Researcher: The target is tRNA-intron lyase from Pentapetalae, possibly a single domain of it.

Target sequence: MAPRWKGKDAKSKKEAEAEALKEPMSKIISQLQSSLVQSNTCGFLSDNCVHLAVQAEQLDLLDKACFGRPVRIVDKDMYWFQLTVEEAFYLSYSLKCLKINDGADTGPLNDEELWCCFKSKKETFPYFYKAYSHLRMKNWVVRSRSQYGVDFIVYRHHPAWVHSEYGVLVLSHDNDGELNGRLRV

Starting minibinder sequence: MKIIKKSEPEARELYRRALDSPDRYSYTSDNGVLVIAFYDKDYAYLVFVHPDGRMEALAAPLN

This is the structural model for those sequences.
């Protein structure tokens, strides 16, 4: 039998299939939603990112669902954690499991206030969020990787188990009003 | 967990304290923001030093 693959994808594909059968991404995200809602978790906008303090269980779920990154482990019970504005808005708006403050005394921002706030912090936010949310709703794992010459890299599951499938370039409407984003990794 | 956002004067004082903390952890973000994590017995802190010199800080109570 001649090999169908000359590269790295054959082994990674087997691993991806095994992991997907054990714990689908949709189940992991549902568990994350429940945990964040139960703890009434709140994030704060700083450094054009959203920061939150999470417990060890939530850290594990965020990592498994591939949202954000840890900043620092403080002790067994508390971790500083960072989300991009796209990740934070998705968790707040689409998954309804995260409240976000900007430092004002009035409490968490509503959806419209949050949108306007993120847009003011990141001019490209509307275009990036549109791409991010569409990919997430199609069950892609989405990672920000501007250092690789693309805006996002997408995976079928956790990057530790699978190779990336595509690189994504987000084109603004200012580029003649057409959307042309799509690249391979 | 209740996070407290500090005023800019408070963030500048926390920056000064962070420089004296032997357990501090720091890195520079992609935006050029210096991020410093440190703690005392009551709180964990994040300090953000922006390239233009503006400072922000967050505090979270420890158990």

Modeller: All structures and effects here are computed, not measured by experiment.

Researcher: Do N31L and A60Q together do anything to binding?

Modeller: Yes, they are predicted to weaken it. The binder's loop residue N31 grazes target D47 and N48, while its strand residue A60 rests against target W80. The variant has no reliable placement on the target, and this step cannot separate the two changes.

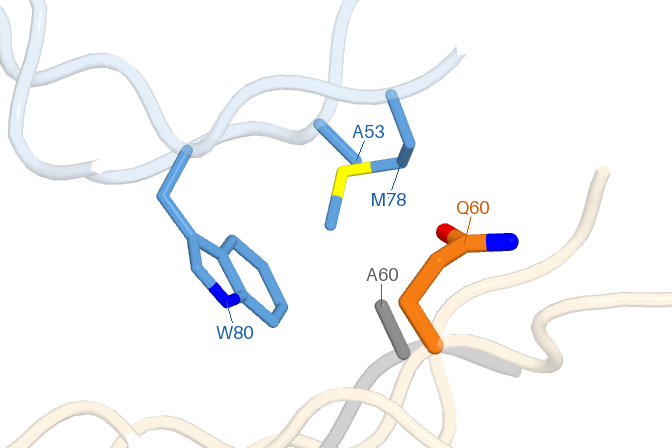
Binder change A60Q near target A53, M78 and W80, with the old side chain gray, the new one orange and target residues blue. The close-ups each come from a single predicted structure, whose polar contacts are dashed; the text follows the consensus of the predictions, so the two can differ.

Researcher: Any binding penalty from L46A?

Modeller: Yes, a large predicted penalty. Binder L46 sits on a strand against the rings of target H51 and W80. With alanine the complex becomes uncertain, probably because a methyl group covers too little of those rings.

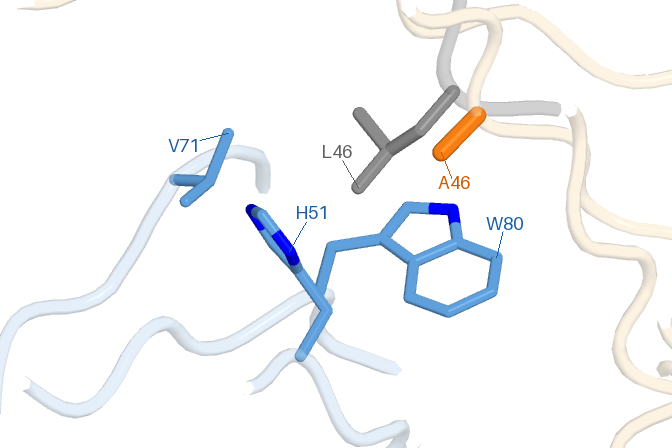
Binder change L46A near target H51, V71 and W80.

Researcher: Is binding worse or better with L46F?

Modeller: Much worse in the prediction, again without a dependable pose. Phenylalanine is hydrophobic like leucine, but its rigid ring may not fit beside target H51 and W80.

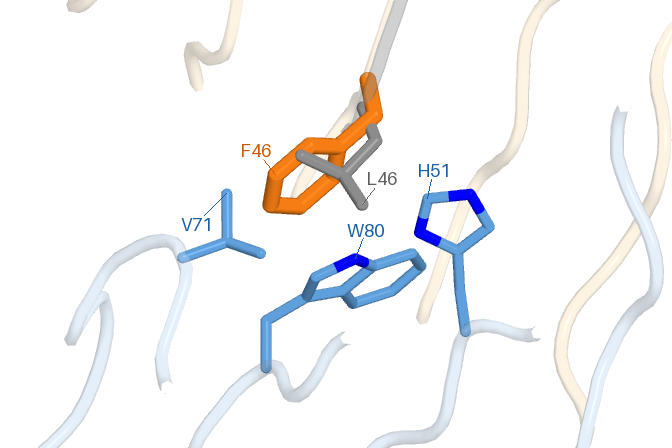
Binder change L46F near target H51, V71 and W80.

Researcher: Would A60W be a gain or a loss?

Modeller: A predicted loss. Tryptophan keeps alanine's contact with target W80 and adds A53, V74 and M78. However, binder A44 loses target W80 and binder F48 loses target D47, suggesting that the bulky ring displaces other parts of the interface.

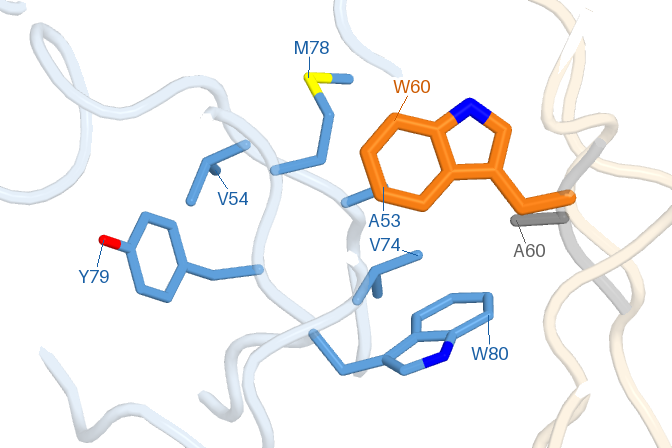
Binder change A60W near target A53, V74, M78 and W80.

Researcher: Is the L46M variant worth pursuing?

Modeller: Yes, it is predicted to bind better. Methionine retains target H51 and W80 and also reaches V71, while binder N31 gains a hydrogen bond to target D47. A flexible hydrophobic chain may settle where alanine is too short and phenylalanine too stiff. This variant becomes the parent sequence.

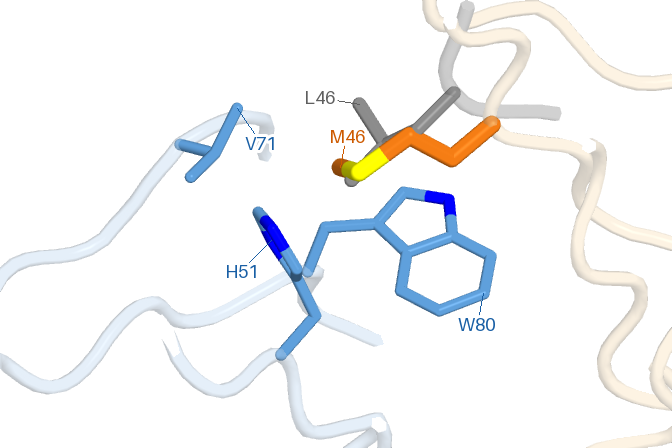
Binder change L46M near target H51, V71 and W80.

Researcher: Briefly: F48L and binding?

Modeller: It greatly impairs predicted binding. Binder F48, on the same strand as M46, lies against target S46 and H51, which leucine only brushes. Binder E56 also loses its hydrogen bond to target S46. The broad aromatic face seems to matter here.

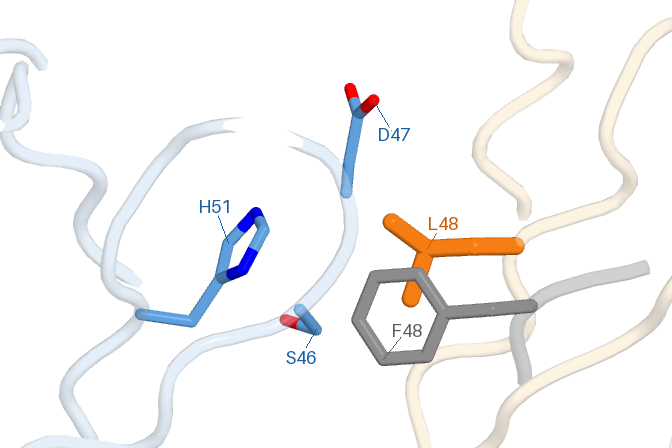
Binder change F48L near target S46, D47 and H51.

Researcher: Does pairing I3E with Y27K do anything to binding?

Modeller: Yes, it is expected to weaken it severely. Binder I3, in a loop, nestles against target F44, L52, A53 and W80. Binder Y27, on a strand, touches target V71 and hydrogen-bonds to Q82. No trustworthy pose emerges with the replacements. Burying charge against nonpolar groups is costly, but either change could be responsible.

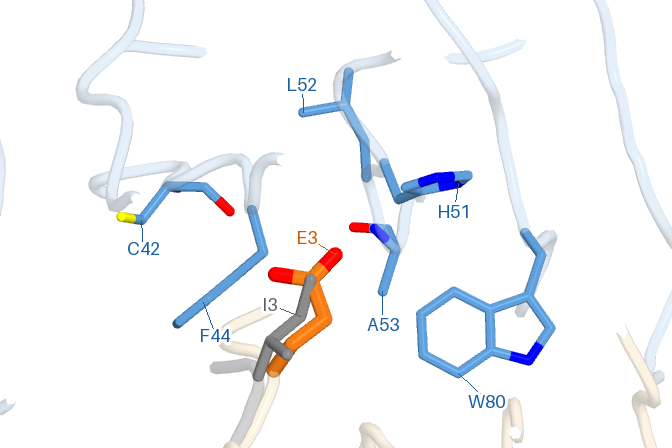
Binder change I3E, with the variant laid onto the earlier design's pose, near target F44, L52, A53 and W80.

Researcher: Any binding penalty from A44M?

Modeller: None; the prediction is a bonus. Binder A44, on a strand, touches target V74 and W80. Methionine keeps both and extends to A53, M78 and Y79, apparently filling a largely hydrophobic space that alanine leaves open. The parent sequence now carries A44M and L46M.

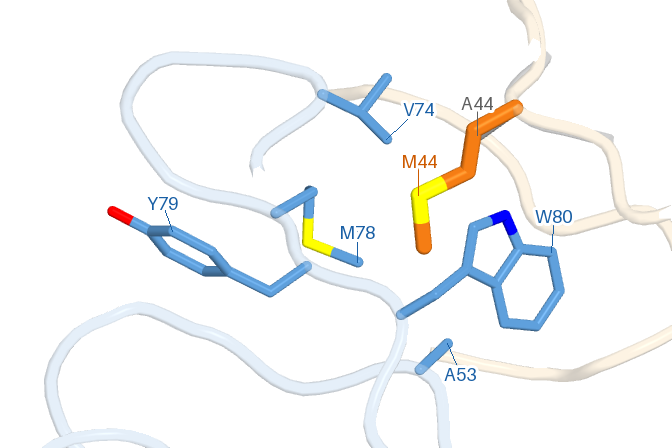
Binder change A44M near target A53, V74, M78, Y79 and W80.

Researcher: Is binding worse or better with V33A?

Modeller: Neither; predicted binding is about the same. The binder's strand residue V33 leans on target D47, which alanine scarcely reaches, and binder H50 picks up contact there. Binder D23 and A37 lose target R72, and binder M44 loses target V74, so those contacts appear dispensable in this variant. The parent sequence keeps valine.

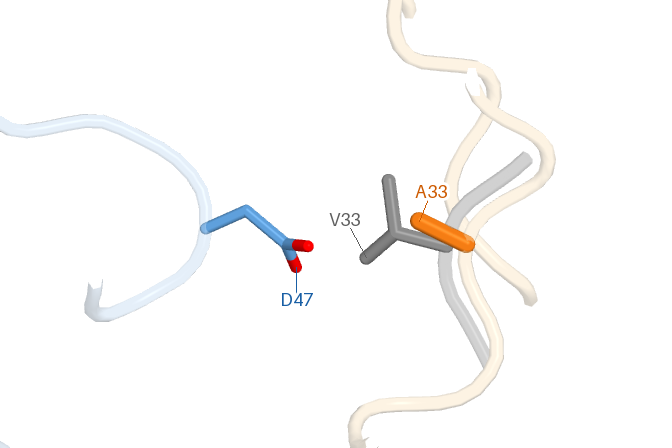
Binder change V33A near target D47.

Researcher: Would A59L be a gain or a loss?

Modeller: A loss, as modelled. At this binder strand position, both alanine and leucine only skim target W80, so the contacts do not explain it.

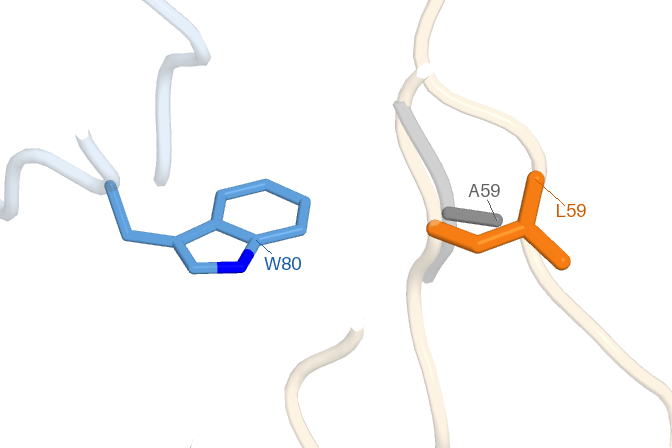
Binder change A59L near target W80.

Researcher: Is the F48S variant worth pursuing?

Modeller: No, it is predicted to bind worse. Phenylalanine covers target S46, D47 and H51, whereas serine just grazes D47. Binder S29 and N31 also lose their hydrogen bonds to target D47. As with leucine, removing the ring appears to loosen nearby polar contacts.

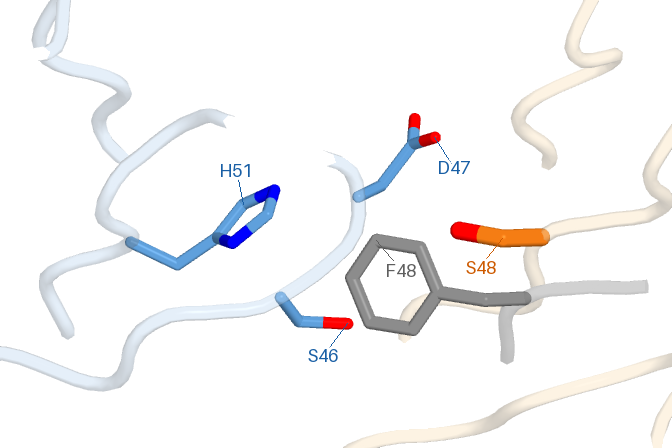
Binder change F48S near target S46, D47 and H51.

Researcher: Briefly: S29D and binding?

Modeller: It impairs computed binding. Binder S29, on a strand, hydrogen-bonds to target D47. Aspartate instead puts a negative charge beside that carboxylate, and binder N31 loses its bond to it too. Repulsion is the likely cause.

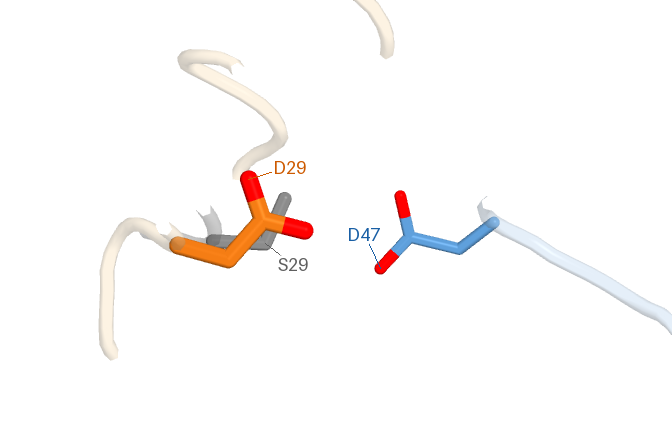
Binder change S29D near target D47.

Researcher: Does Y25E do anything to binding?

Modeller: Yes, it weakens it in the prediction. The binder's strand residue Y25 lies against target R72. Glutamate keeps that contact and adds a salt bridge and a hydrogen bond to the arginine's backbone. Elsewhere, binder L62 gains target K76 and binder M44 loses target V74. The new polar bonds may not repay the cost of stripping water from the charges and giving up the ring.

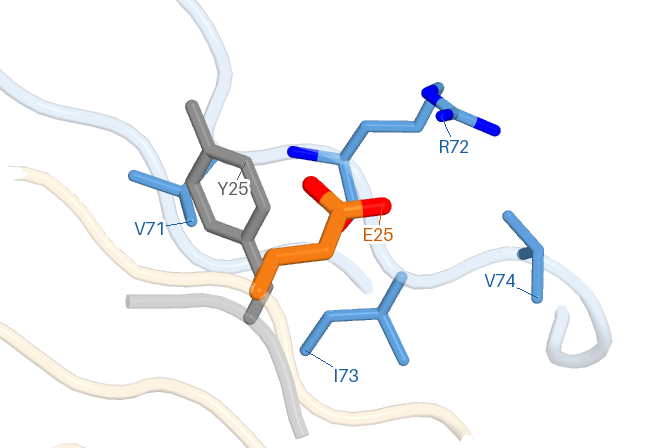
Binder change Y25E near target V71, R72 and V74.

Researcher: Any binding penalty from A60Q alone?

Modeller: Yes, a heavy predicted penalty. Where alanine simply touches target W80, glutamine also hydrogen-bonds to it and reaches target A53. Since tryptophan fares poorly here too, limited room is a plausible explanation.

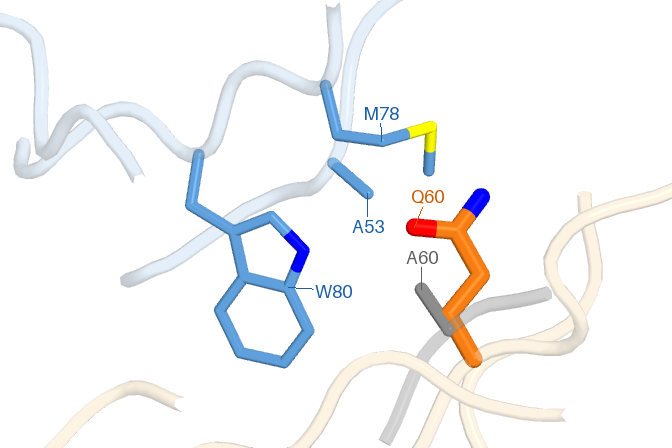
Binder change A60Q near target A53, M78 and W80.

Researcher: Is binding worse or better with Y25E plus A60L?

Modeller: Far worse, by prediction. The changes replace the binder's tyrosine against target R72 and its alanine against target W80, leaving no convincing pose. Y25E is already unfavorable alone. Leucine may add crowding at position 60, but it is not tested separately.

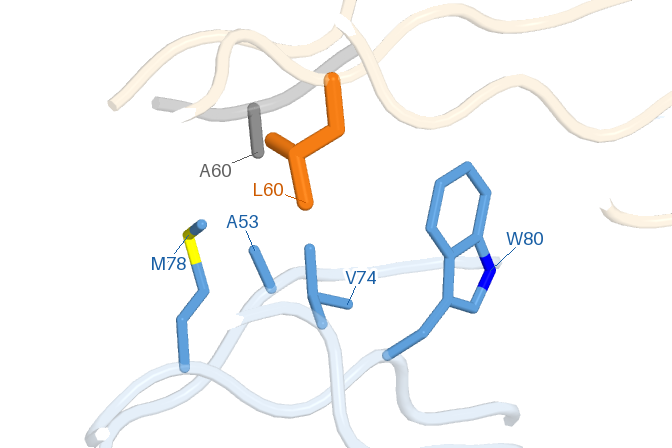
Binder change A60L near target A53, V74, M78 and W80.

Researcher: Would M46L with P61R be a gain or a loss?

Modeller: A predicted gain. The restored leucine contacts target H51 and W80, just as methionine does in the parent sequence. At binder strand position 61, proline and arginine both have only glancing contact with target M78. Binder Y39 gains contact with target K76 and a hydrogen bond to the backbone of M78, while binder A37 loses target R72 and binder M44 loses target V74. Removing proline may relax the strand, but neither change can be credited alone. Both enter the parent sequence.

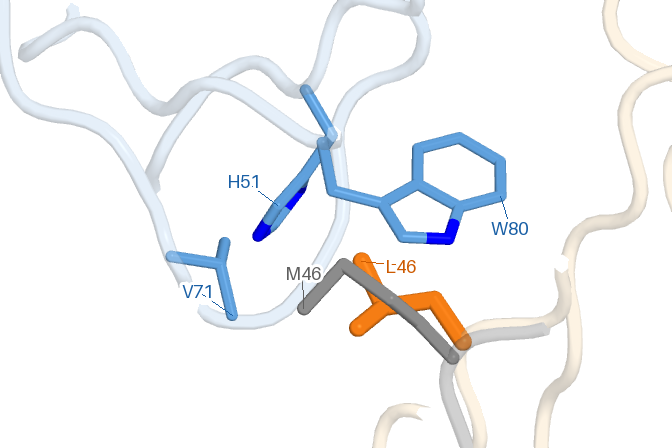
Binder change M46L near target H51, V71 and W80.

Researcher: Which design comes out best overall?

Modeller: That one, which differs from the start only by A44M and P61R. It has a confidently modelled interface and is predicted to bind far better than the starting design.

Final sequence: MKIIKKSEPEARELYRRALDSPDRYSYTSDNGVLVIAFYDKDYMYLVFVHPDGRMEALAARLN

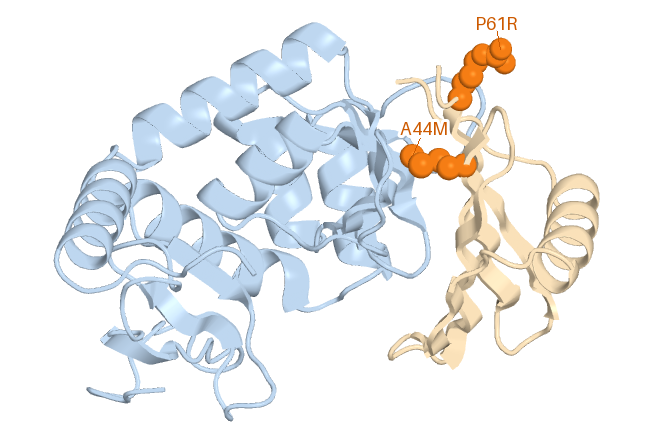
The whole final complex, with the target pale blue, the binder pale orange and the side chains that differ from the start as orange spheres.

Researcher: What does this target want from a binder?

Modeller: The predictions favor close hydrophobic packing around target W80, supplied by binder I3, M44, L46, L58 and A60. Position 44 benefits from methionine's reach, position 46 suits leucine or methionine but neither alanine nor phenylalanine, and position 60 does best as alanine. Binder position 48 favors an aromatic ring against target S46 and H51, and position 25 prefers tyrosine to glutamate against target R72.

Around that core, the best design has neutral hydrogen-bonding side chains, S29 and N31, facing target D47, while binder Y27 bonds to target Q82 and binder E56 to target S46. Arginine at binder position 61 has support only together with the return to L46.

The predictions argue against negative charge beside target D47, larger side chains at binder positions 59 and 60, and charging positions 3 and 27 together. An extra hydrogen bond or salt bridge is no guarantee of better predicted binding when it replaces a side chain that already fits.